The binder covers a largely helical surface of a DUF6455 domain-containing protein from Roseobacteraceae. A helix near the N-terminus runs through the site, mixing charged side chains with alanines and leucines, and other helices form its edges. The binder is a nanobody of 121 residues, numbered sequentially along the chain rather than by an antibody scheme.

Target sequence: MHDLDKLKRHAALFDEMAQLQDVDLEQAMLDGHLSIPDLDDAVLRCANCKEPRACAVWQAQQSVPVIQPPAYCQNQELFTELKEG

Starting nanobody: DVQLQESGGGSVQAGGSLTLSCTASGLPNNIYILGWYRQAPGKERELIATITFGRTTIYKDSVQGRFIITRDNTGDNTKSTVTLQMNRLKPEDTAVYYCNTEDVVFEDETWGQGTRVTVSS

Here is the predicted structure of the unmutated complex.
């Protein structure tokens, strides 16, 4: 389930999902709102997602910032916390 | 079309350091992953480290803590430079190292030409 190729792809999906919501992951880490273990856990949660293809296609179709991820996203709570501060 | 240009390979004594660099151009979106793979003679090509546009990293366990991947997105979303700093090198790190990029949506990959790294004991 968690081979490196899968983790690589889900790191990319997680990172782009944050960017689409105007969540700056690097700044969140600098501000102390996202630790390295939190980031690792988020990528692992993303790797357990049942809709990775749908997620990738959906992300490629977005041209403006989004308010929230699709309902199937395993990191909804994390993104809500990061946006609320 | 995505184009990759690698540099920085060479020979070094065990315990030494080398830095590899790869410039990617023609990237069509931000979801492209950049990274380094390596292939030793008679072995399969293996992922060493990757980095996303937003600088989220994945490392192979055996290099974590010794290798550092970084990415500079030079003001234009269509061009990036990725760097692999390799420290505390071991003879088992001897391989041809390839820069790679992957389009996550279409699962298309582009490979660099490869640069040889030799670590002598």
């Amino acid at each position: 389930m968690h081979d490196l190729d899968k983790l690589k792809r889900h790191a990319a999906l997680f990172d782009e999902m944050a960017q689409l919501q105007d969540v700056d992951l690097e700044q969140a880490m600098l501000d102390g709102h996202l630790s390295i273990p939190d980031l690792d856990d988020a990528v692992l949660r993303c790797a357990n997602c049942k809709e990775p293809r749908a997620c990738a296609v959906w992300q490629a179709q977005q041209s403006v910032p989004v308010i929230q991820p699709p309902a199937y996203c395993q990191n909804q709570e994390l993104f809500t916390e990061l946006k609320e501060g | 079309d995505v184009q990759l240009q690698e540099s920085g390979g060479g020979s070094v004594q065990a315990g030494g350091s080398l830095t590899l660099s790869c410039t990617a151009s023609g990237l069509p979106n931000n979801i492209y992953i950049l990274g380094w793979y390596r292939q030793a003679p008679g072995k399969e090509r293996e992922l060493i480290a990757t980095i996303t546009f937003g600088r989220t990293t994945i490392y192979k366990d055996s290099v974590q803590g010794r290798f550092i991947i970084t990415r500079d997105n030079t003001g234009d979303n269509t061009k990036s430079t990725v760097t692999l700093q390799m420290n505390r090198l071991k003879p088992e790190d001897t391989a041809v190292y390839y820069c790679n990029t992957e389009d996550v949506v279409f699962e298309d990959e582009t490979w660099g030409q490869g640069t040889r790294v030799t670590v002598s004991s």

Every structure and binding outcome here is computed, and none is measured. Each step edits the parent sequence, meaning the best design so far, and is compared with it.

## Step 1: I33D+T52D

Judged against the parent sequence, the I33D+T52D variant's predicted hold on the target is far looser. In the parent, I33 of CDR1 rests against target K8 and A12, while T52 of CDR2 covers target A11 and A12 and hydrogen-bonds to D15. The variant has no reliable placement. Carboxylates probably suit the alanine patch poorly, and one at position 52 could repel target D15.

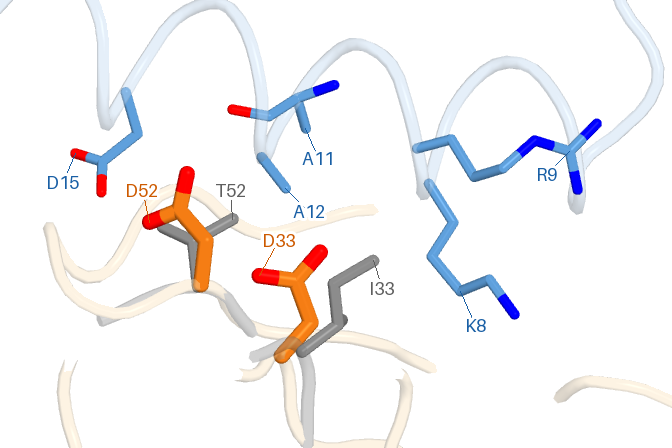
T52D+I33D laid onto the parent's pose near target K8, A11, A12 and D15, with old side chains gray, new ones orange and target residues blue. The close-ups each come from a single predicted structure, whose polar contacts are dashed; some don't hold up in repeat predictions, and the text doesn't count them.

## Step 2: I31H+I33L+T50I

Due to I31H+I33L+T50I, the modelled interaction is severely undermined. The parent's I31, in CDR1, only grazes target A12, L13, E16 and Q59, while its I33 and CDR2 residue T50 both lie against target K8. No dependable complex emerges. Reshaping two neighbours of that lysine may crowd it, though the three edits cannot be separated.

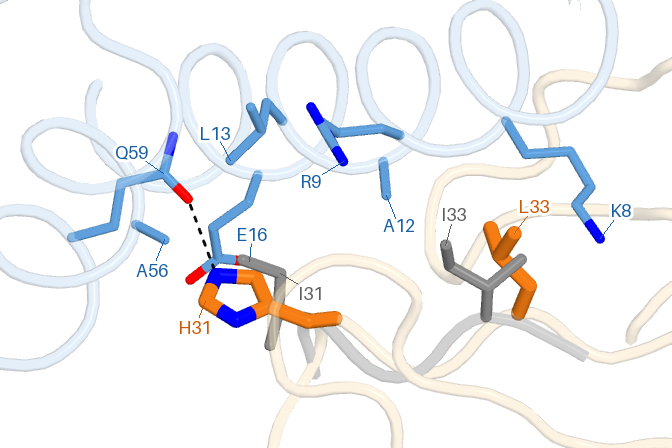
I31H+I33L beside target K8, A12, L13, E16 and Q59.

## Step 3: I31W+T50W+G54Y

There is reason to expect that I31W+T50W+G54Y makes binding to the target much weaker. Large rings replace the binder's lightly engaged I31, its T50 beside target K8, and G54 of CDR2, whose backbone hydrogen-bonds to target D15. The model cannot settle on a pose, plausibly because there is too little room for so much bulk.

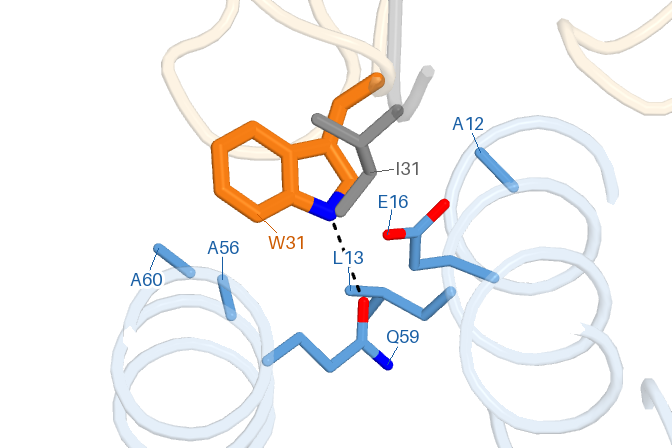
I31W among target A12, L13, E16, A56, Q59 and A60.

## Step 4: I33E+T52Y+I58D

In terms of predicted binding, I33E+T52Y+I58D makes the nanobody far inferior to the parent sequence. I58, in CDR2, normally sits against target L7 and A11. Acids now replace both it and binder I33, and tyrosine displaces the threonine that bonds to target D15. The variant's position is uncertain, but charge on formerly nonpolar contacts is a likely burden.

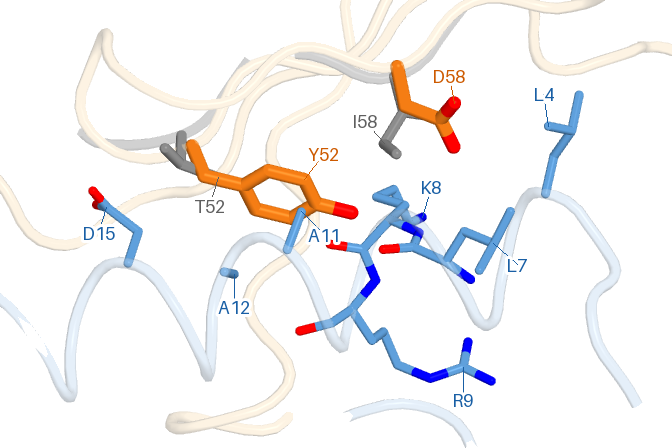
T52Y+I58D laid onto the parent's pose near target L7, A11, A12 and D15.

## Step 5: N30R+I33N

Compared with the parent sequence, the N30R+I33N variant's predicted grip is looser. In CDR1, N30 only brushes target E16 and Q19, whereas R30 forms a salt bridge with E16. Binder N33 keeps contact with target K8 and hydrogen-bonds to its backbone, but loses A12. In CDR3, N100 also gains a hydrogen bond to that lysine. These contacts look useful and do not explain the decline.

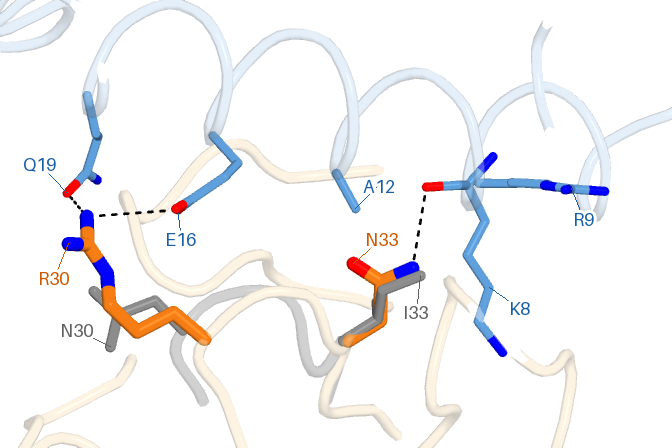
I33N+N30R near target K8, A12, E16 and Q19.

## Step 6: I33V+F53G

With I33V+F53G, the modelled interaction is essentially undisturbed. Binder V33 retains target K8 but lets go of A12. In CDR2, F53 leans on target Q19, which G53 scarcely reaches. Elsewhere, framework residues Y37 and L47 pick up target D5, and binder I31 meets target Q59. The ring and the larger isoleucine seem dispensable, unless these gains mask their loss. The parent sequence stays.

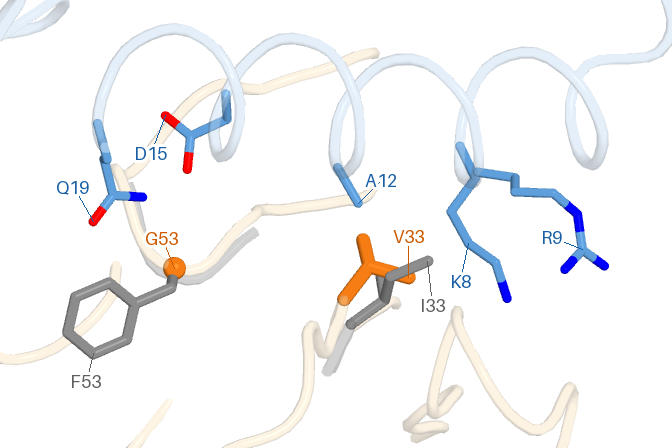
I33V+F53G near target K8, A12, D15 and Q19.

## Step 7: G54A+V105A

G54A+V105A is expected to make binding much weaker. In the parent, G54 bonds to target D15 through its backbone, and V105 of CDR3 does likewise with target R53 while resting on A56. Alanine could in principle keep both bonds, yet no trustworthy pose results. The CDR2 turn may need a conformation that glycine adopts easily, or the valine's nonpolar contact may matter.

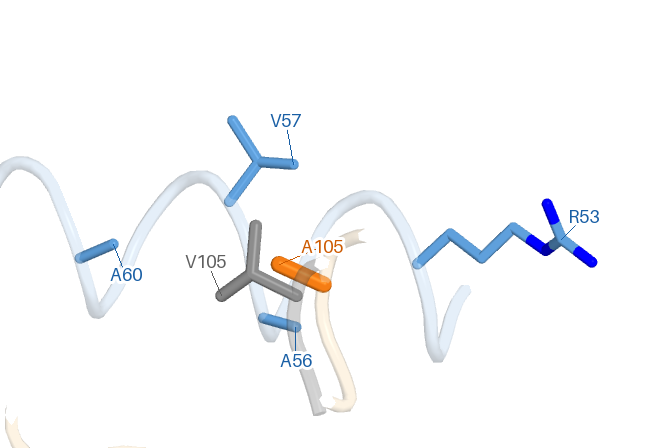
V105A beside target R53, A56, V57 and A60.

## Step 8: I33L+T52Y+Y59L

As a binder, the I33L+T52Y+Y59L variant is presumably far inferior to the parent sequence. Y59, in CDR2, has only a glancing contact with target L4, and the other two edits revisit the positions over target K8, A11, A12 and D15. The complex is again poorly defined. Both I33L and T52Y appear in earlier large losses, which casts suspicion on them without isolating either.

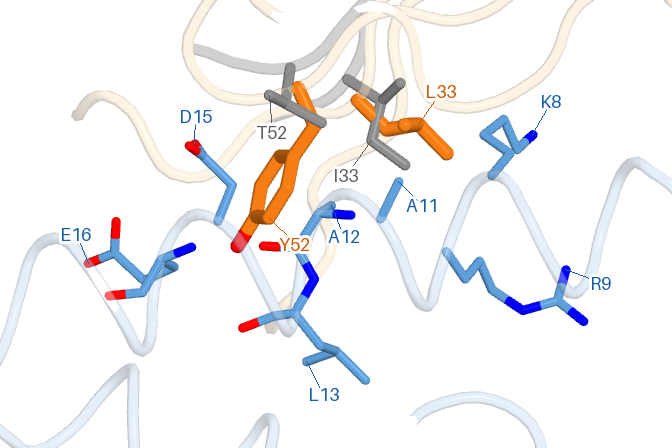
T52Y+I33L laid onto the parent's pose near target K8, A11, A12 and D15.

## Step 9: G54R+Y59R

Judged against the parent sequence, the G54R+Y59R variant's computed hold is far looser. An arginine at binder position 54 might seem a natural partner for target D15, but no credible arrangement forms. The existing bond uses the backbone, so glycine's geometry may count for more than complementary charge. Replacing binder Y59, near target L4, could also contribute.

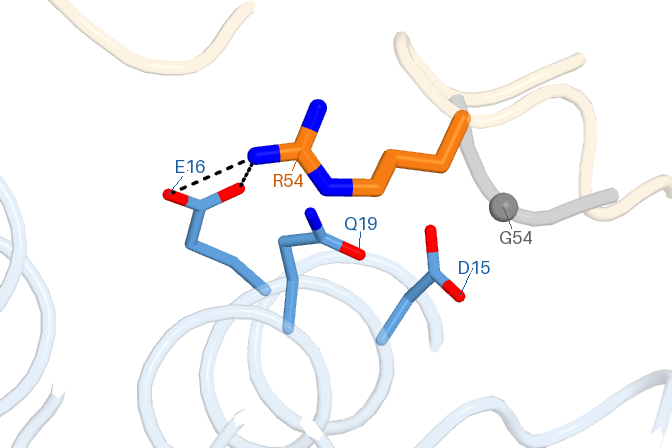
G54R beside target D15, E16 and Q19.

## Step 10: T52L+T56Y

Due to T52L+T56Y, the predicted interaction is undermined. Binder L52 still covers target A11 and A12 but has no hydroxyl for D15. In CDR2, T56 touches target A11 and L39, whereas Y56 lies against L39 and V43 and hydrogen-bonds to D40.

The pose shifts, bringing binder F53 against target D15, L25 and L39. Binder G54 loses its bond to target D15, and binder I58 leaves target A11. The new contacts apparently cannot make up for the lost hydrogen bonds to the aspartate.

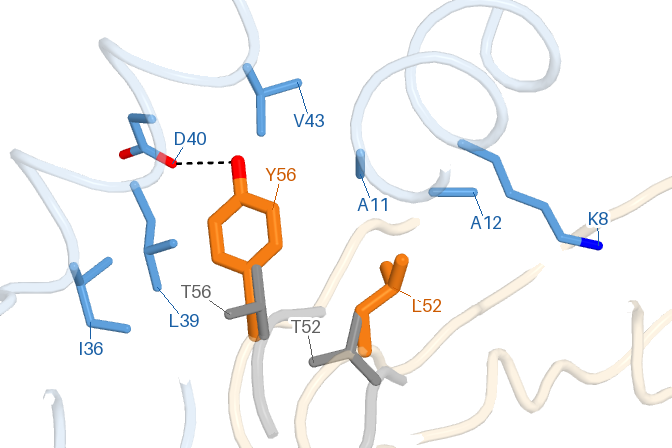
T56Y+T52L, with the old binder laid onto the new pose, near target A11, A12, L39, D40 and V43.

## Step 11: G54K+T56S+E109W

There is reason to expect much weaker binding from G54K+T56S+E109W. Serine removes a methyl group from the binder's contact with target A11 and L39, and tryptophan replaces a CDR3 glutamate at the fringe of target K8. The variant finds no convincing pose. Every replacement of binder G54 accompanies a large loss, so the glycine probably matters, although it never changes alone.

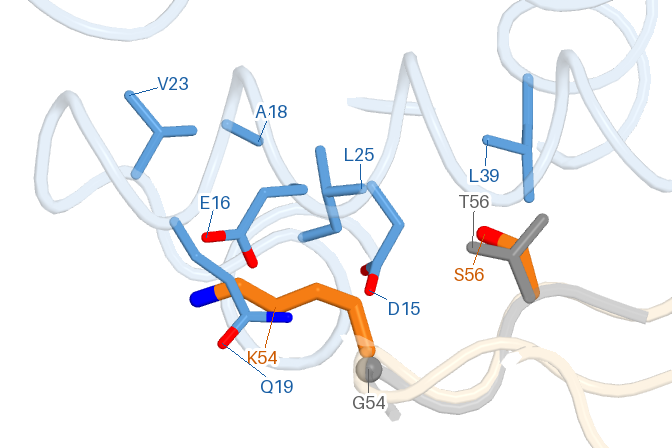
G54K+T56S laid onto the parent's pose near target D15, Q19, L25 and L39.

## Step 12: N30R+I33S

In terms of binding the target, N30R+I33S presumably makes the nanobody superior to the parent sequence. Binder R30 again turns a faint contact into a salt bridge with target E16, and S33 keeps target K8 while giving up A12. Binder I31 settles against target Q59 and A60, and Y37 hydrogen-bonds to target D5.

This variant differs from that of step 5 only at position 33, so serine is favored over asparagine here, perhaps because it fits more easily beside the target's lysine. The arginine's own contribution remains unknown. Both edits enter the parent sequence.

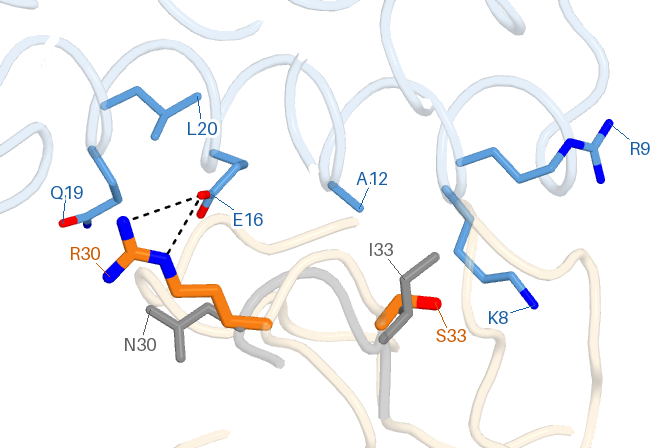
I33S+N30R near target K8, A12, E16 and Q19.

## Step 13: R30P+I31Q+V104T

Against the new parent sequence, the R30P+I31Q+V104T variant's predicted hold is far looser. Proline abandons the salt bridge with target E16. Binder Q31 stays against E16 and hydrogen-bonds to target Q59, but loses A60. In CDR3, V104 lies on target R9 and L13 and makes a backbone bond to target R53, whereas the more polar T104 only skims the surface.

Binder S33 also loses target K8, and E107 replaces E102 as the binder's salt-bridge partner for target R9. The loss probably reflects loosening across both CDR1 and CDR3.

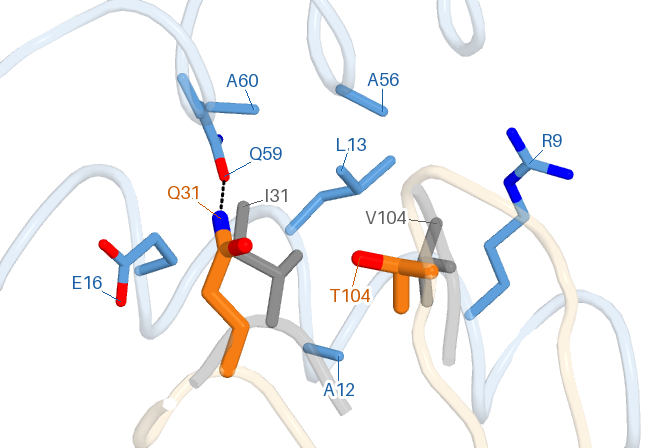
I31Q+V104T among target R9, L13, E16, Q59 and A60.

## Step 14: R55K+T56I+V104P

Due to R55K+T56I+V104P, the modelled interaction is reinforced. Binder T56 touches only target L39 in this parent, while I56 spreads across F14, D15, L25 and L39. Next door in CDR2, K55 gives up the arginine's salt bridge with target E26. Binder P104 contacts target R9 and A12, and its backbone bonds to R9 instead of target R53. Binder I31 moves from target Q59 and A60 to A12, and R30 adds target Q19.

Better filling of the hydrophobic patch by isoleucine is a plausible cause, though it is not isolated. All three edits are carried forward.

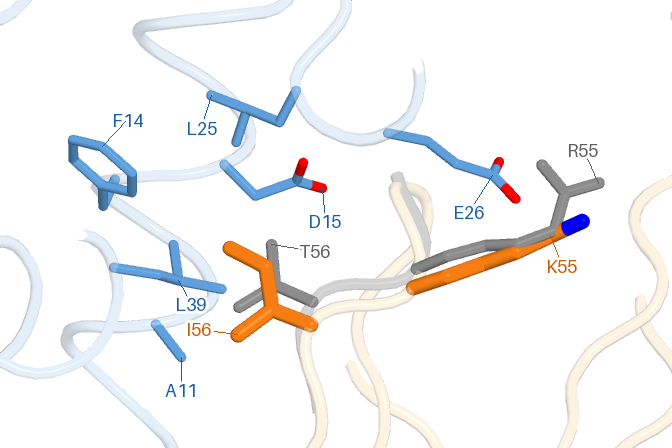
T56I+R55K near target F14, D15, L25, E26 and L39.

## Step 15: R30Y+F106D

R30Y+F106D is expected to make binding weaker. Binder Y30 rests on target A60, leaving the arginine's contacts with E16 and Q19 behind. In CDR3, F106 lies against target A56, whereas D106 hardly reaches target R53 despite their opposite charges. Binder I31 and T52 also lose target A12. Giving up a salt bridge and nonpolar cover probably outweighs the new contacts with target L4 and D5.

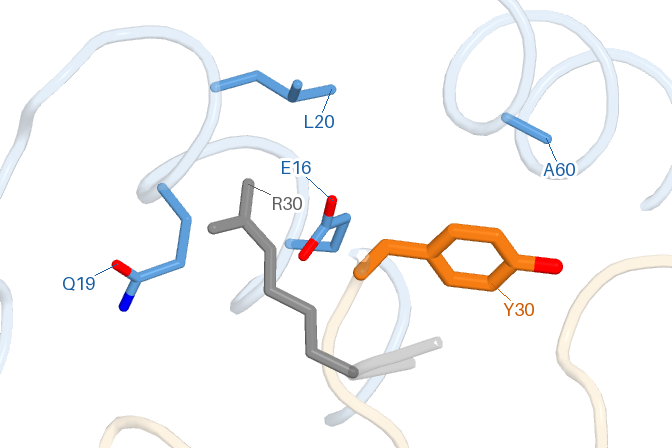
R30Y with target E16, Q19, L20 and A60.

## Step 16: F53R+P104L

In predicted binding, F53R+P104L makes the nanobody superior to the parent sequence. Where phenylalanine only leans on target Q19, binder R53 hydrogen-bonds to it and forms a salt bridge with target E16. Binder R30 loses both of those partners, so one arginine takes over from another.

Binder L104 gives up proline's backbone bond to target R9 and its contact with A12, but lies against R9 and L13. Binder I31 gains target L13 and A56. Better polar pairing and fuller cover of the target's leucine could each help, and both edits are kept.

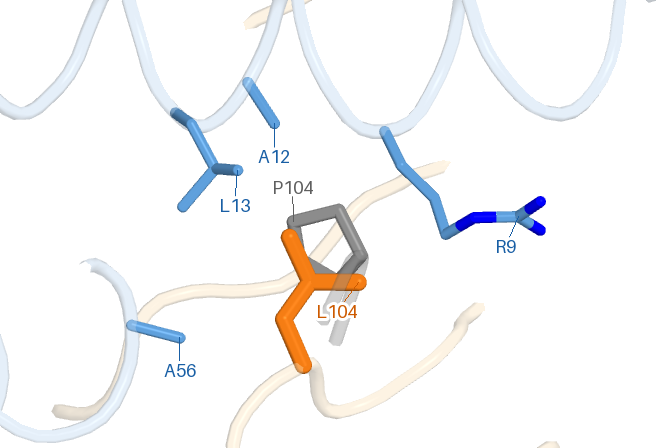
P104L, with the old binder laid onto the new pose, near target R9, A12, L13 and A56.

## The resulting design

The step 16 variant is the best overall, carrying N30R+I33S+F53R+R55K+T56I+V104L relative to the start. Its predicted binding is far better than the starting nanobody's, and its interface is modelled with confidence.

Final sequence: DVQLQESGGGSVQAGGSLTLSCTASGLPNRIYSLGWYRQAPGKERELIATITRGKITIYKDSVQGRFIITRDNTGDNTKSTVTLQMNRLKPEDTAVYYCNTEDLVFEDETWGQGTRVTVSS

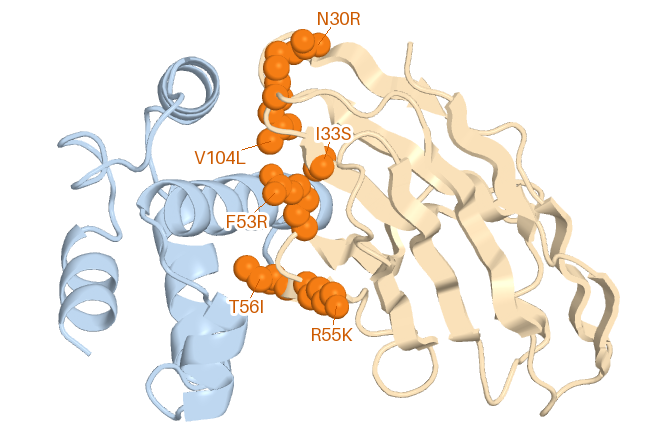
The final complex, with the target pale blue, the binder pale orange and side chains that differ from the start as orange spheres.

## What this target wants

The predictions favor a close fit along the target's N-terminal helix. Target K8 is surrounded by binder S33, Y37, L47, T50 and N100, with serine preferred to asparagine at position 33. Target D15 takes hydrogen bonds from binder T52 and the G54 backbone, which argues for keeping that threonine and glycine.

Aliphatic side chains suit the nonpolar patches: binder I56 on target F14 and L39, I58 on L7, I31 and L104 around L13, and V105 on A56. Among the charges, the favored designs offer target E16 an arginine, from binder position 30 or 53. In the final model, binder E102 and E107 pair with target R9 and R53 respectively, while the starting salt bridge to target E26 appears expendable.

The predictions disfavor replacing binder G54, placing acids at binder positions 33, 52, 58 or 106, and adding bulk at 31, 50 or 52. All of these were tried alongside other edits, so each is an inference from combinations.